# Reading the interface between a minibinder and PtsN

The target is PtsN, the IIA-like nitrogen-regulatory protein of the phosphotransferase system in Gammaproteobacteria.

Target sequence: MKLIDVLTPENTVASAEGGSKKRVLENLSVFLKERMEGVNADDLYQSLLARERLGSTGIGEGVAIPHCRLAGCEKITGALVKLADAVDFDAIDGEPVDLIFALIVPEEQNDEHLQVLSSIAELLQDETVRNALRQAGSDQDLFRIATGNDGD

The site combines a helical face bearing Leu114, Leu117, Ser118, Glu122 and Gln125, strand residues His67 and Arg69, a stretch from Arg51 to Ile59, and a loop carrying Asp90 and Ile92. A 63-residue minibinder meets it with its first and third helices.

Starting binder sequence: QFLSAKEIEDKITKMVLEEGYRGDIDSVIRKLKKALKKYRNNPRVKRFIKRLLKYYKRKKREQ

All structures and outcomes here come from a structural model and have not been verified by experiment. Substitutions are always in the binder, and each variant is compared with the working design, the best so far.

## 1. Position 17

Changing leucine 17 to tryptophan, in helix 1, gives a much poorer predicted binder. The leucine lies against target Ile59, His67 and Leu117. The indole keeps Ile59 but trades the others for Ile65 and Ala121, and binder Tyr21 loses its hydrogen bond to target Arg69. The ring is probably too large for the leucine's place.

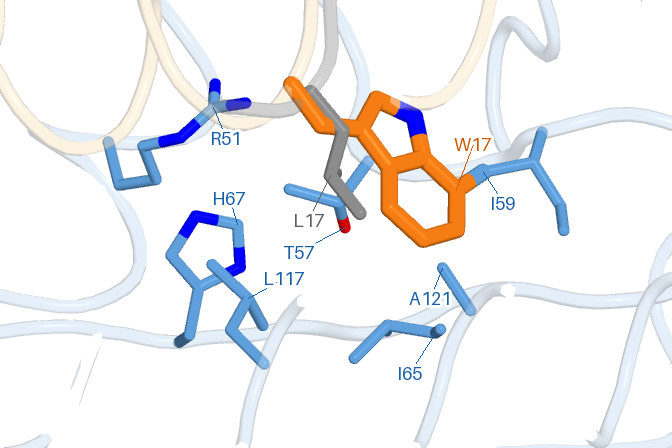
Leucine 17 to tryptophan near target Ile59, Ile65, His67, Leu117 and Ala121, with the old side chain gray, the new one orange and target residues blue. The close-ups each come from a single predicted structure, whose polar contacts are dashed; the text counts only contacts that most of the models share.

## 2. Position 52

With leucine 52 to isoleucine, in helix 3, the design is predicted to bind far more weakly. The leucine rests on target Ile92, whereas the variant cannot be placed reliably. Branching closer to the backbone may suit the helix or that contact less well.

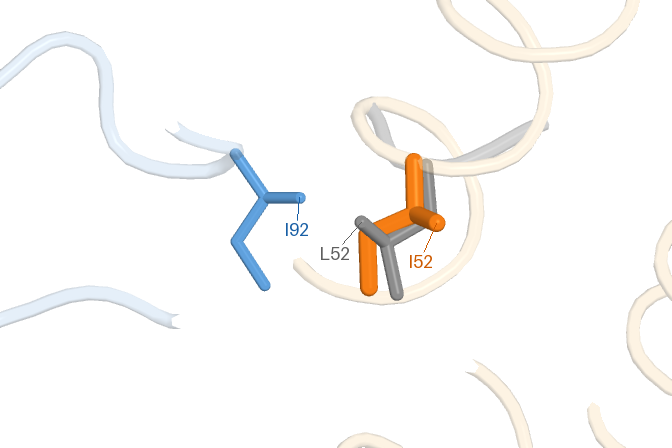
Leucine 52 to isoleucine beside target Ile92, with the variant laid onto the earlier pose.

## 3. Positions 6, 10, 55 and 59

Lysine 6 to arginine, aspartate 10 to glutamate, tyrosine 55 to phenylalanine and lysine 59 to glutamate together are expected to make a much weaker binder. No dependable pose emerges. Binder Tyr55 and Lys59 had engaged target Asp90 through hydrogen bonding and a salt bridge, so removing the hydroxyl and reversing the charge are plausible causes, though neither is isolated.

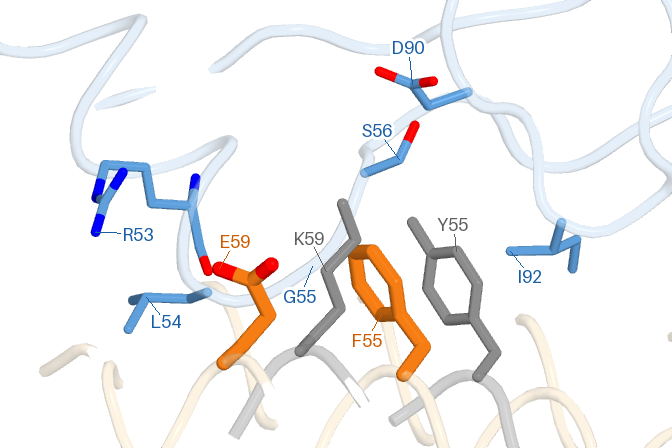
Tyrosine 55 to phenylalanine and lysine 59 to glutamate near target Ser56, Asp90 and Ile92.

## 4. Position 6

Lysine 6 to asparagine, in helix 1, yields a far poorer predicted binder. The lysine only grazes target Glu61 and Gln125. The asparagine hydrogen-bonds to target Arg69, but the binder now sits differently, so this bond is no simple addition to the old interface.

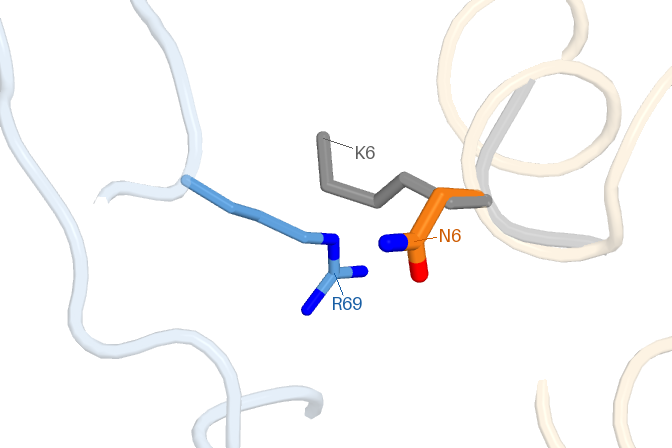
Lysine 6 to asparagine beside target Arg69, with the old binder laid onto the new pose.

## 5. Position 18

The variant with glutamate 18 to glutamine is predicted to bind more tightly, and it becomes the working design. Both helix 1 side chains lean on target Leu114 and hydrogen-bond to Ser118. The amide likely does this without the cost of partly burying a charge. Across the interface, binder Tyr55 and Tyr56 also settle against target Gly55.

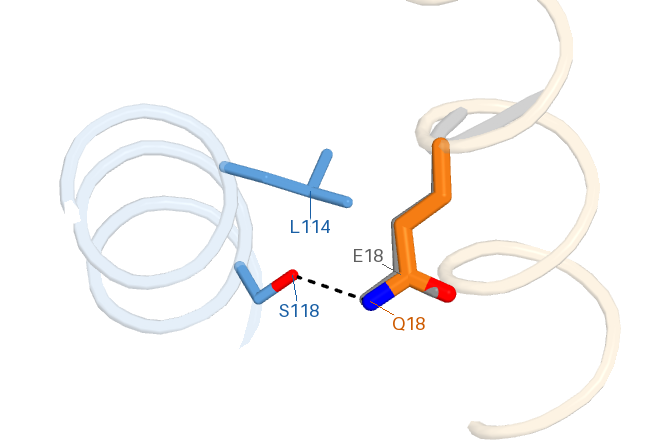
Glutamate 18 to glutamine with target Leu114 and Ser118.

## 6. Position 20

Replacing the helix 1 glycine, glycine 20 to isoleucine, makes a poorer predicted binder. The glycine's backbone hydrogen bond to target Arg51 gives way to side-chain packing on Arg51 and Leu54, while binder Leu17 leaves target Thr57 and Ile59. The added bulk seems to push the helix out of its seat.

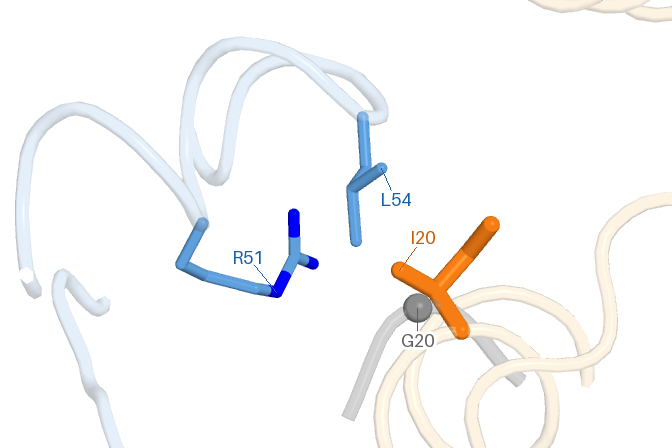
Glycine 20 to isoleucine next to target Arg51 and Leu54.

## 7. Position 51

A much weaker binder is expected from arginine 51 to serine. This helix 3 arginine hydrogen-bonds to the backbone of target Ile92, whereas serine makes no lasting contact. Binder Tyr55 and Tyr56 also leave target Gly55, suggesting that the long side chain helps hold the helix in place.

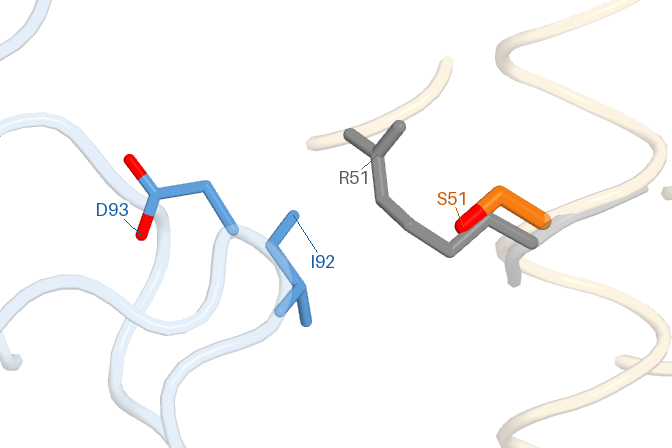
Binder arginine 51 to serine near target Ile92 and Asp93.

## 8. Position 56

After tyrosine 56 to lysine, also in helix 3, the design is predicted to bind much more weakly. The tyrosine covers target Gly55, and the variant has no well-defined placement. A flexible, charged chain is probably a poor substitute for a flat ring against exposed backbone.

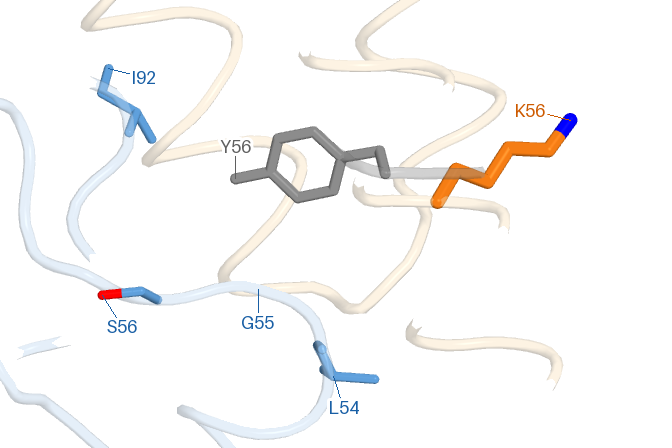
Tyrosine 56 to lysine near target Leu54, Gly55 and Ser56, with the variant laid onto the earlier pose.

## 9. Position 6

On its own, lysine 6 to arginine produces a much poorer predicted binder. In the working design the lysine forms a salt bridge with target Glu61. Arginine keeps it but comes near the like-charged target Arg130, and binder Tyr56 slips off target Gly55. Repulsion may contribute, although these contacts hardly explain so large a loss.

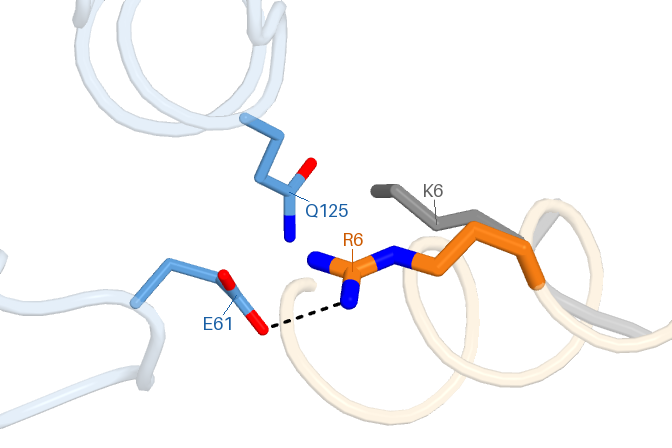
Lysine 6 to arginine with target Glu61 and Gln125.

## 10. Position 18

Glutamine 18 to aspartate is expected to give a weaker binder. Aspartate still touches target Leu114 but loses the hydrogen bond to Ser118, and binder Thr13 parts from target Ile92. Taken with glutamate, this suggests that the position prefers a longer, uncharged side chain.

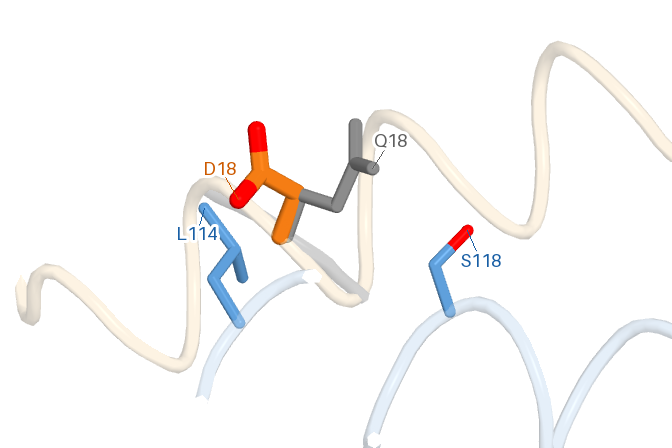
Glutamine 18 to aspartate beside target Leu114 and Ser118.

## 11. Positions 10, 20, 21 and 55

Combining aspartate 10 to asparagine, glycine 20 to leucine, tyrosine 21 to glutamate and tyrosine 55 to glutamate gives a far poorer predicted binder. Binder Asn10 preserves the contacts with target Gln125, but Leu20 lacks the backbone bond to target Arg51. Binder Glu21 hydrogen-bonds to target His67 and His113 while abandoning Leu117, and Glu55 no longer holds target Ser56 or Asp90. The new polar bonds apparently cannot offset these losses, and no single substitution can be blamed.

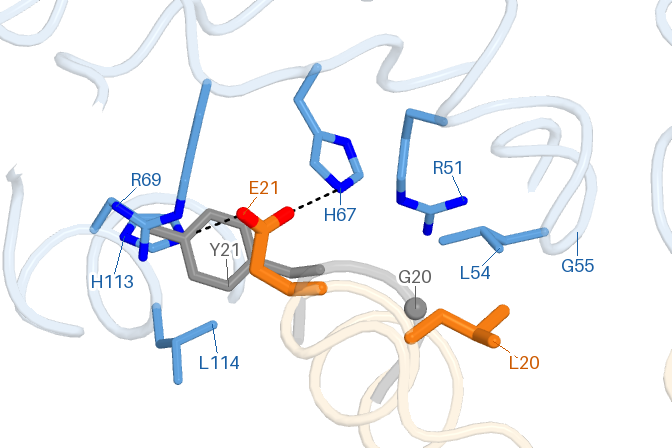
Tyrosine 21 to glutamate and glycine 20 to leucine near target Arg51, Leu54, His67, His113 and Leu114.

## 12. Position 63

At the binder's C terminus, glutamine 63 to tyrosine makes a better predicted binder and is carried forward. The glutamine hydrogen-bonds to the backbone of target Arg53, while the tyrosine lies against Arg53 and Leu54. Covering their nonpolar surfaces may be worth more than an exposed hydrogen bond.

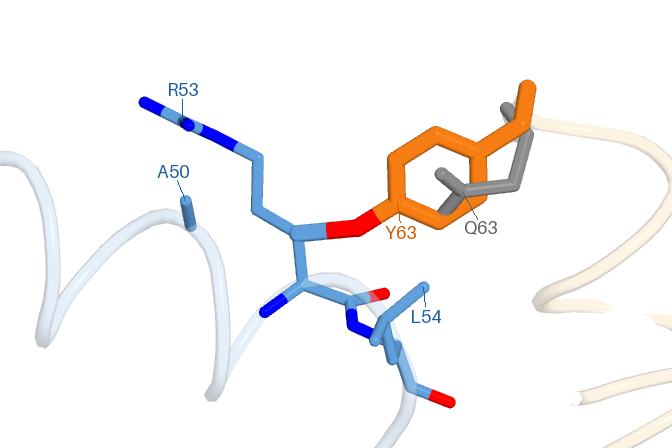
Glutamine 63 to tyrosine with target Ala50, Arg53 and Leu54.

## 13. Positions 21, 48, 52 and 63

With tyrosine 21 to leucine, phenylalanine 48 to valine, leucine 52 to tryptophan and tyrosine 63 to glutamate, the variant is predicted to bind about as tightly, so the working design stays. Binder Leu21 keeps the tyrosine's partners, adds target Cys68 and Val105, and bonds through its backbone to Arg69. Binder Trp52 still meets target Ile92, and position 48 has no steady contact either way. However, Glu63 only brushes target Leu54, and binder Gly20 loses its bond to target Arg51. Gains and losses may cancel.

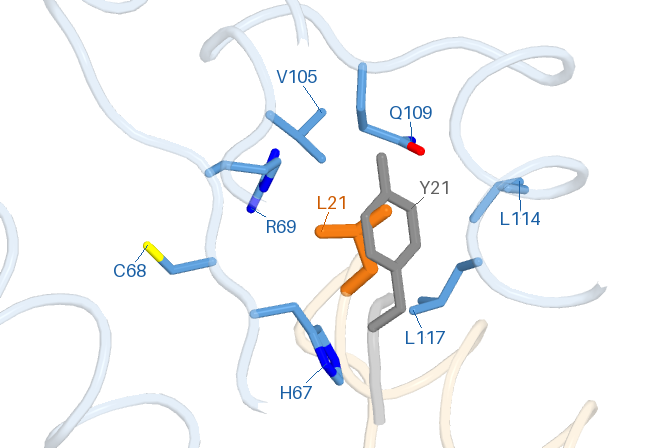
Tyrosine 21 to leucine among target His67, Cys68, Arg69, Val105, Leu114 and Leu117.

## 14. Position 20

Glycine 20 to glutamate is expected to be a far weaker binder. Where the glycine backbone had bonded to target Arg51, the model now finds no convincing complex. As with isoleucine, there may be too little room for a side chain, even one opposite in charge to the arginine.

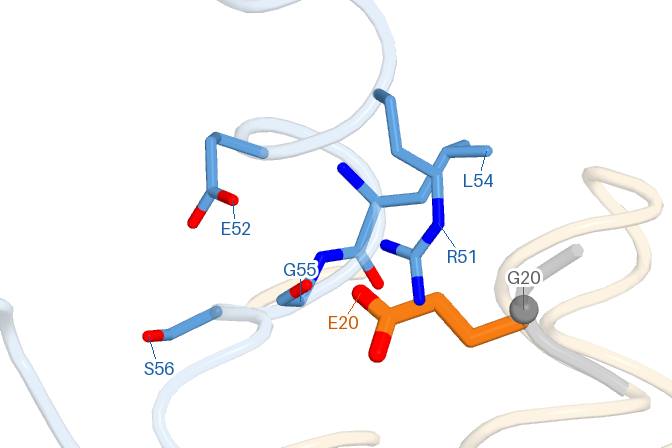
Glycine 20 to glutamate near target Arg51, Glu52 and Leu54, with the variant laid onto the earlier pose.

## 15. Positions 14, 21, 52 and 59

The set of lysine 14 to glutamate, tyrosine 21 to valine, leucine 52 to methionine and lysine 59 to phenylalanine is predicted to bind much more weakly. Its placement is uncertain. The lysines had paired with target Glu122 and Asp90, respectively, and valine offers less surface to target Leu114 and Leu117. Any of these changes, or the methionine, could contribute.

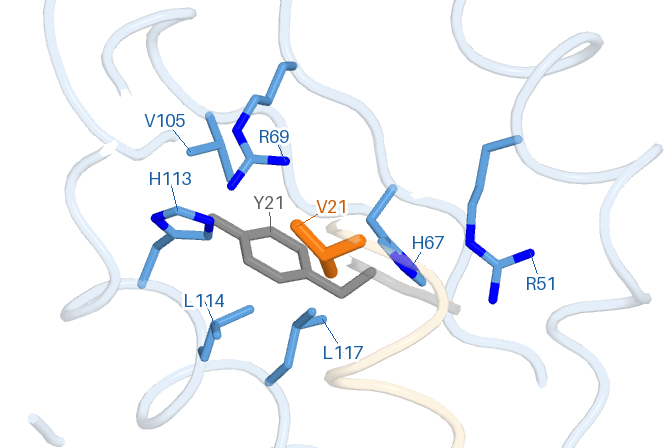
Tyrosine 21 to valine near target His67, Arg69, Leu114 and Leu117.

## 16. Positions 14, 17, 21 and 23

Lysine 14 to serine, leucine 17 to histidine, tyrosine 21 to asparagine and glycine 23 to alanine add up to a much poorer predicted binder. Again there is no trustworthy pose. Polar groups replace the residues that covered target Ile59, His67 and Leu117, and serine cannot form the salt bridge to Glu122. Binder Gly23, in a loop, had only skimmed target Leu54. Lost nonpolar packing is a likely but unisolated cause.

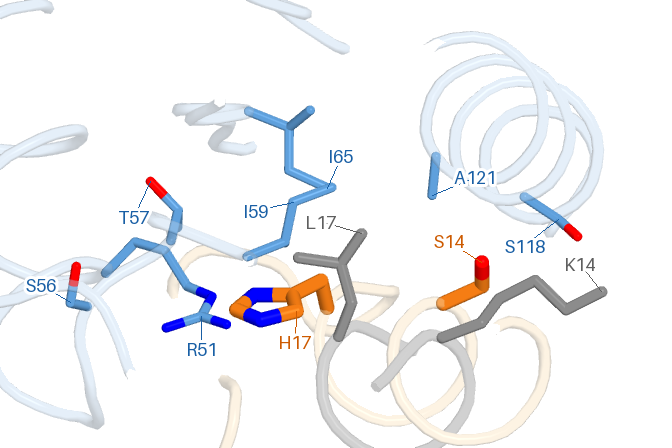
Leucine 17 to histidine and lysine 14 to serine near target Thr57, Ile59, Ser118 and Ala121.

## 17. Positions 10, 14, 18 and 63

Aspartate 10 to asparagine, lysine 14 to arginine, glutamine 18 to leucine and tyrosine 63 to glutamine together are expected to make a stronger binder, and all are kept. Binder Asn10 retains the backbone bond to target Gln125. Arg14 gives up the lysine's salt bridge but stretches across target Ala121, Glu122 and Gln125, hydrogen-bonding to the last. Leu18 exchanges a hydrogen bond for packing on target Leu114, Leu117 and Ser118, while the restored Gln63 makes only slight contact. Fuller coverage of the target helix may explain the gain, though the credit cannot be divided.

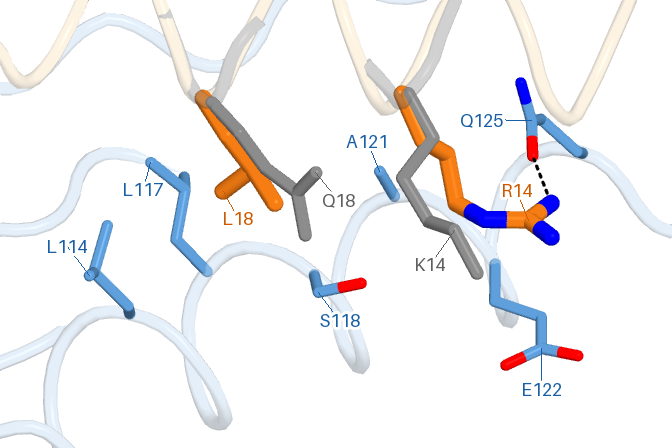
Lysine 14 to arginine and glutamine 18 to leucine along target Leu114, Leu117, Ser118, Ala121, Glu122 and Gln125.

## What the predictions favor for PtsN

This last variant is the best overall and is predicted to bind far more tightly than the start, with a confidently modelled interface. Its net changes are Asn10, Arg14 and Leu18.

Final binder sequence: QFLSAKEIENKITRMVLLEGYRGDIDSVIRKLKKALKKYRNNPRVKRFIKRLLKYYKRKKREQ

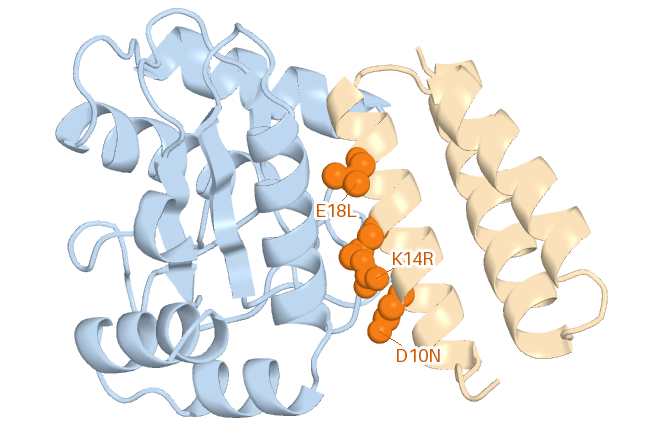
The whole final complex, with the target pale blue, the binder pale orange and side chains that differ from the start shown as orange spheres.

On helix 1, the predictions favor a nonpolar face against target Ile59, His67, Leu114 and Leu117. That means leucine at binder position 17, a fairly long uncharged residue at 18, and tyrosine at 21, where leucine is also tolerated in one combination. Glycine at 20 allows close approach to target Arg51. Lys6 pairs with target Glu61, and Asn10 and Arg14 meet Gln125.

On helix 3, they favor Arg51 and Leu52 at target Ile92, Tyr55 and Lys59 at target Asp90, and Tyr56 over target Gly55. Tyrosine at 63 helps on its own, but the best design does without it.

The substitutions to avoid are tryptophan at 17, acids at 18, bulk at 20, serine at 51 and lysine at 56. Even conservative changes, such as arginine at 6 or isoleucine at 52, carry a large predicted cost.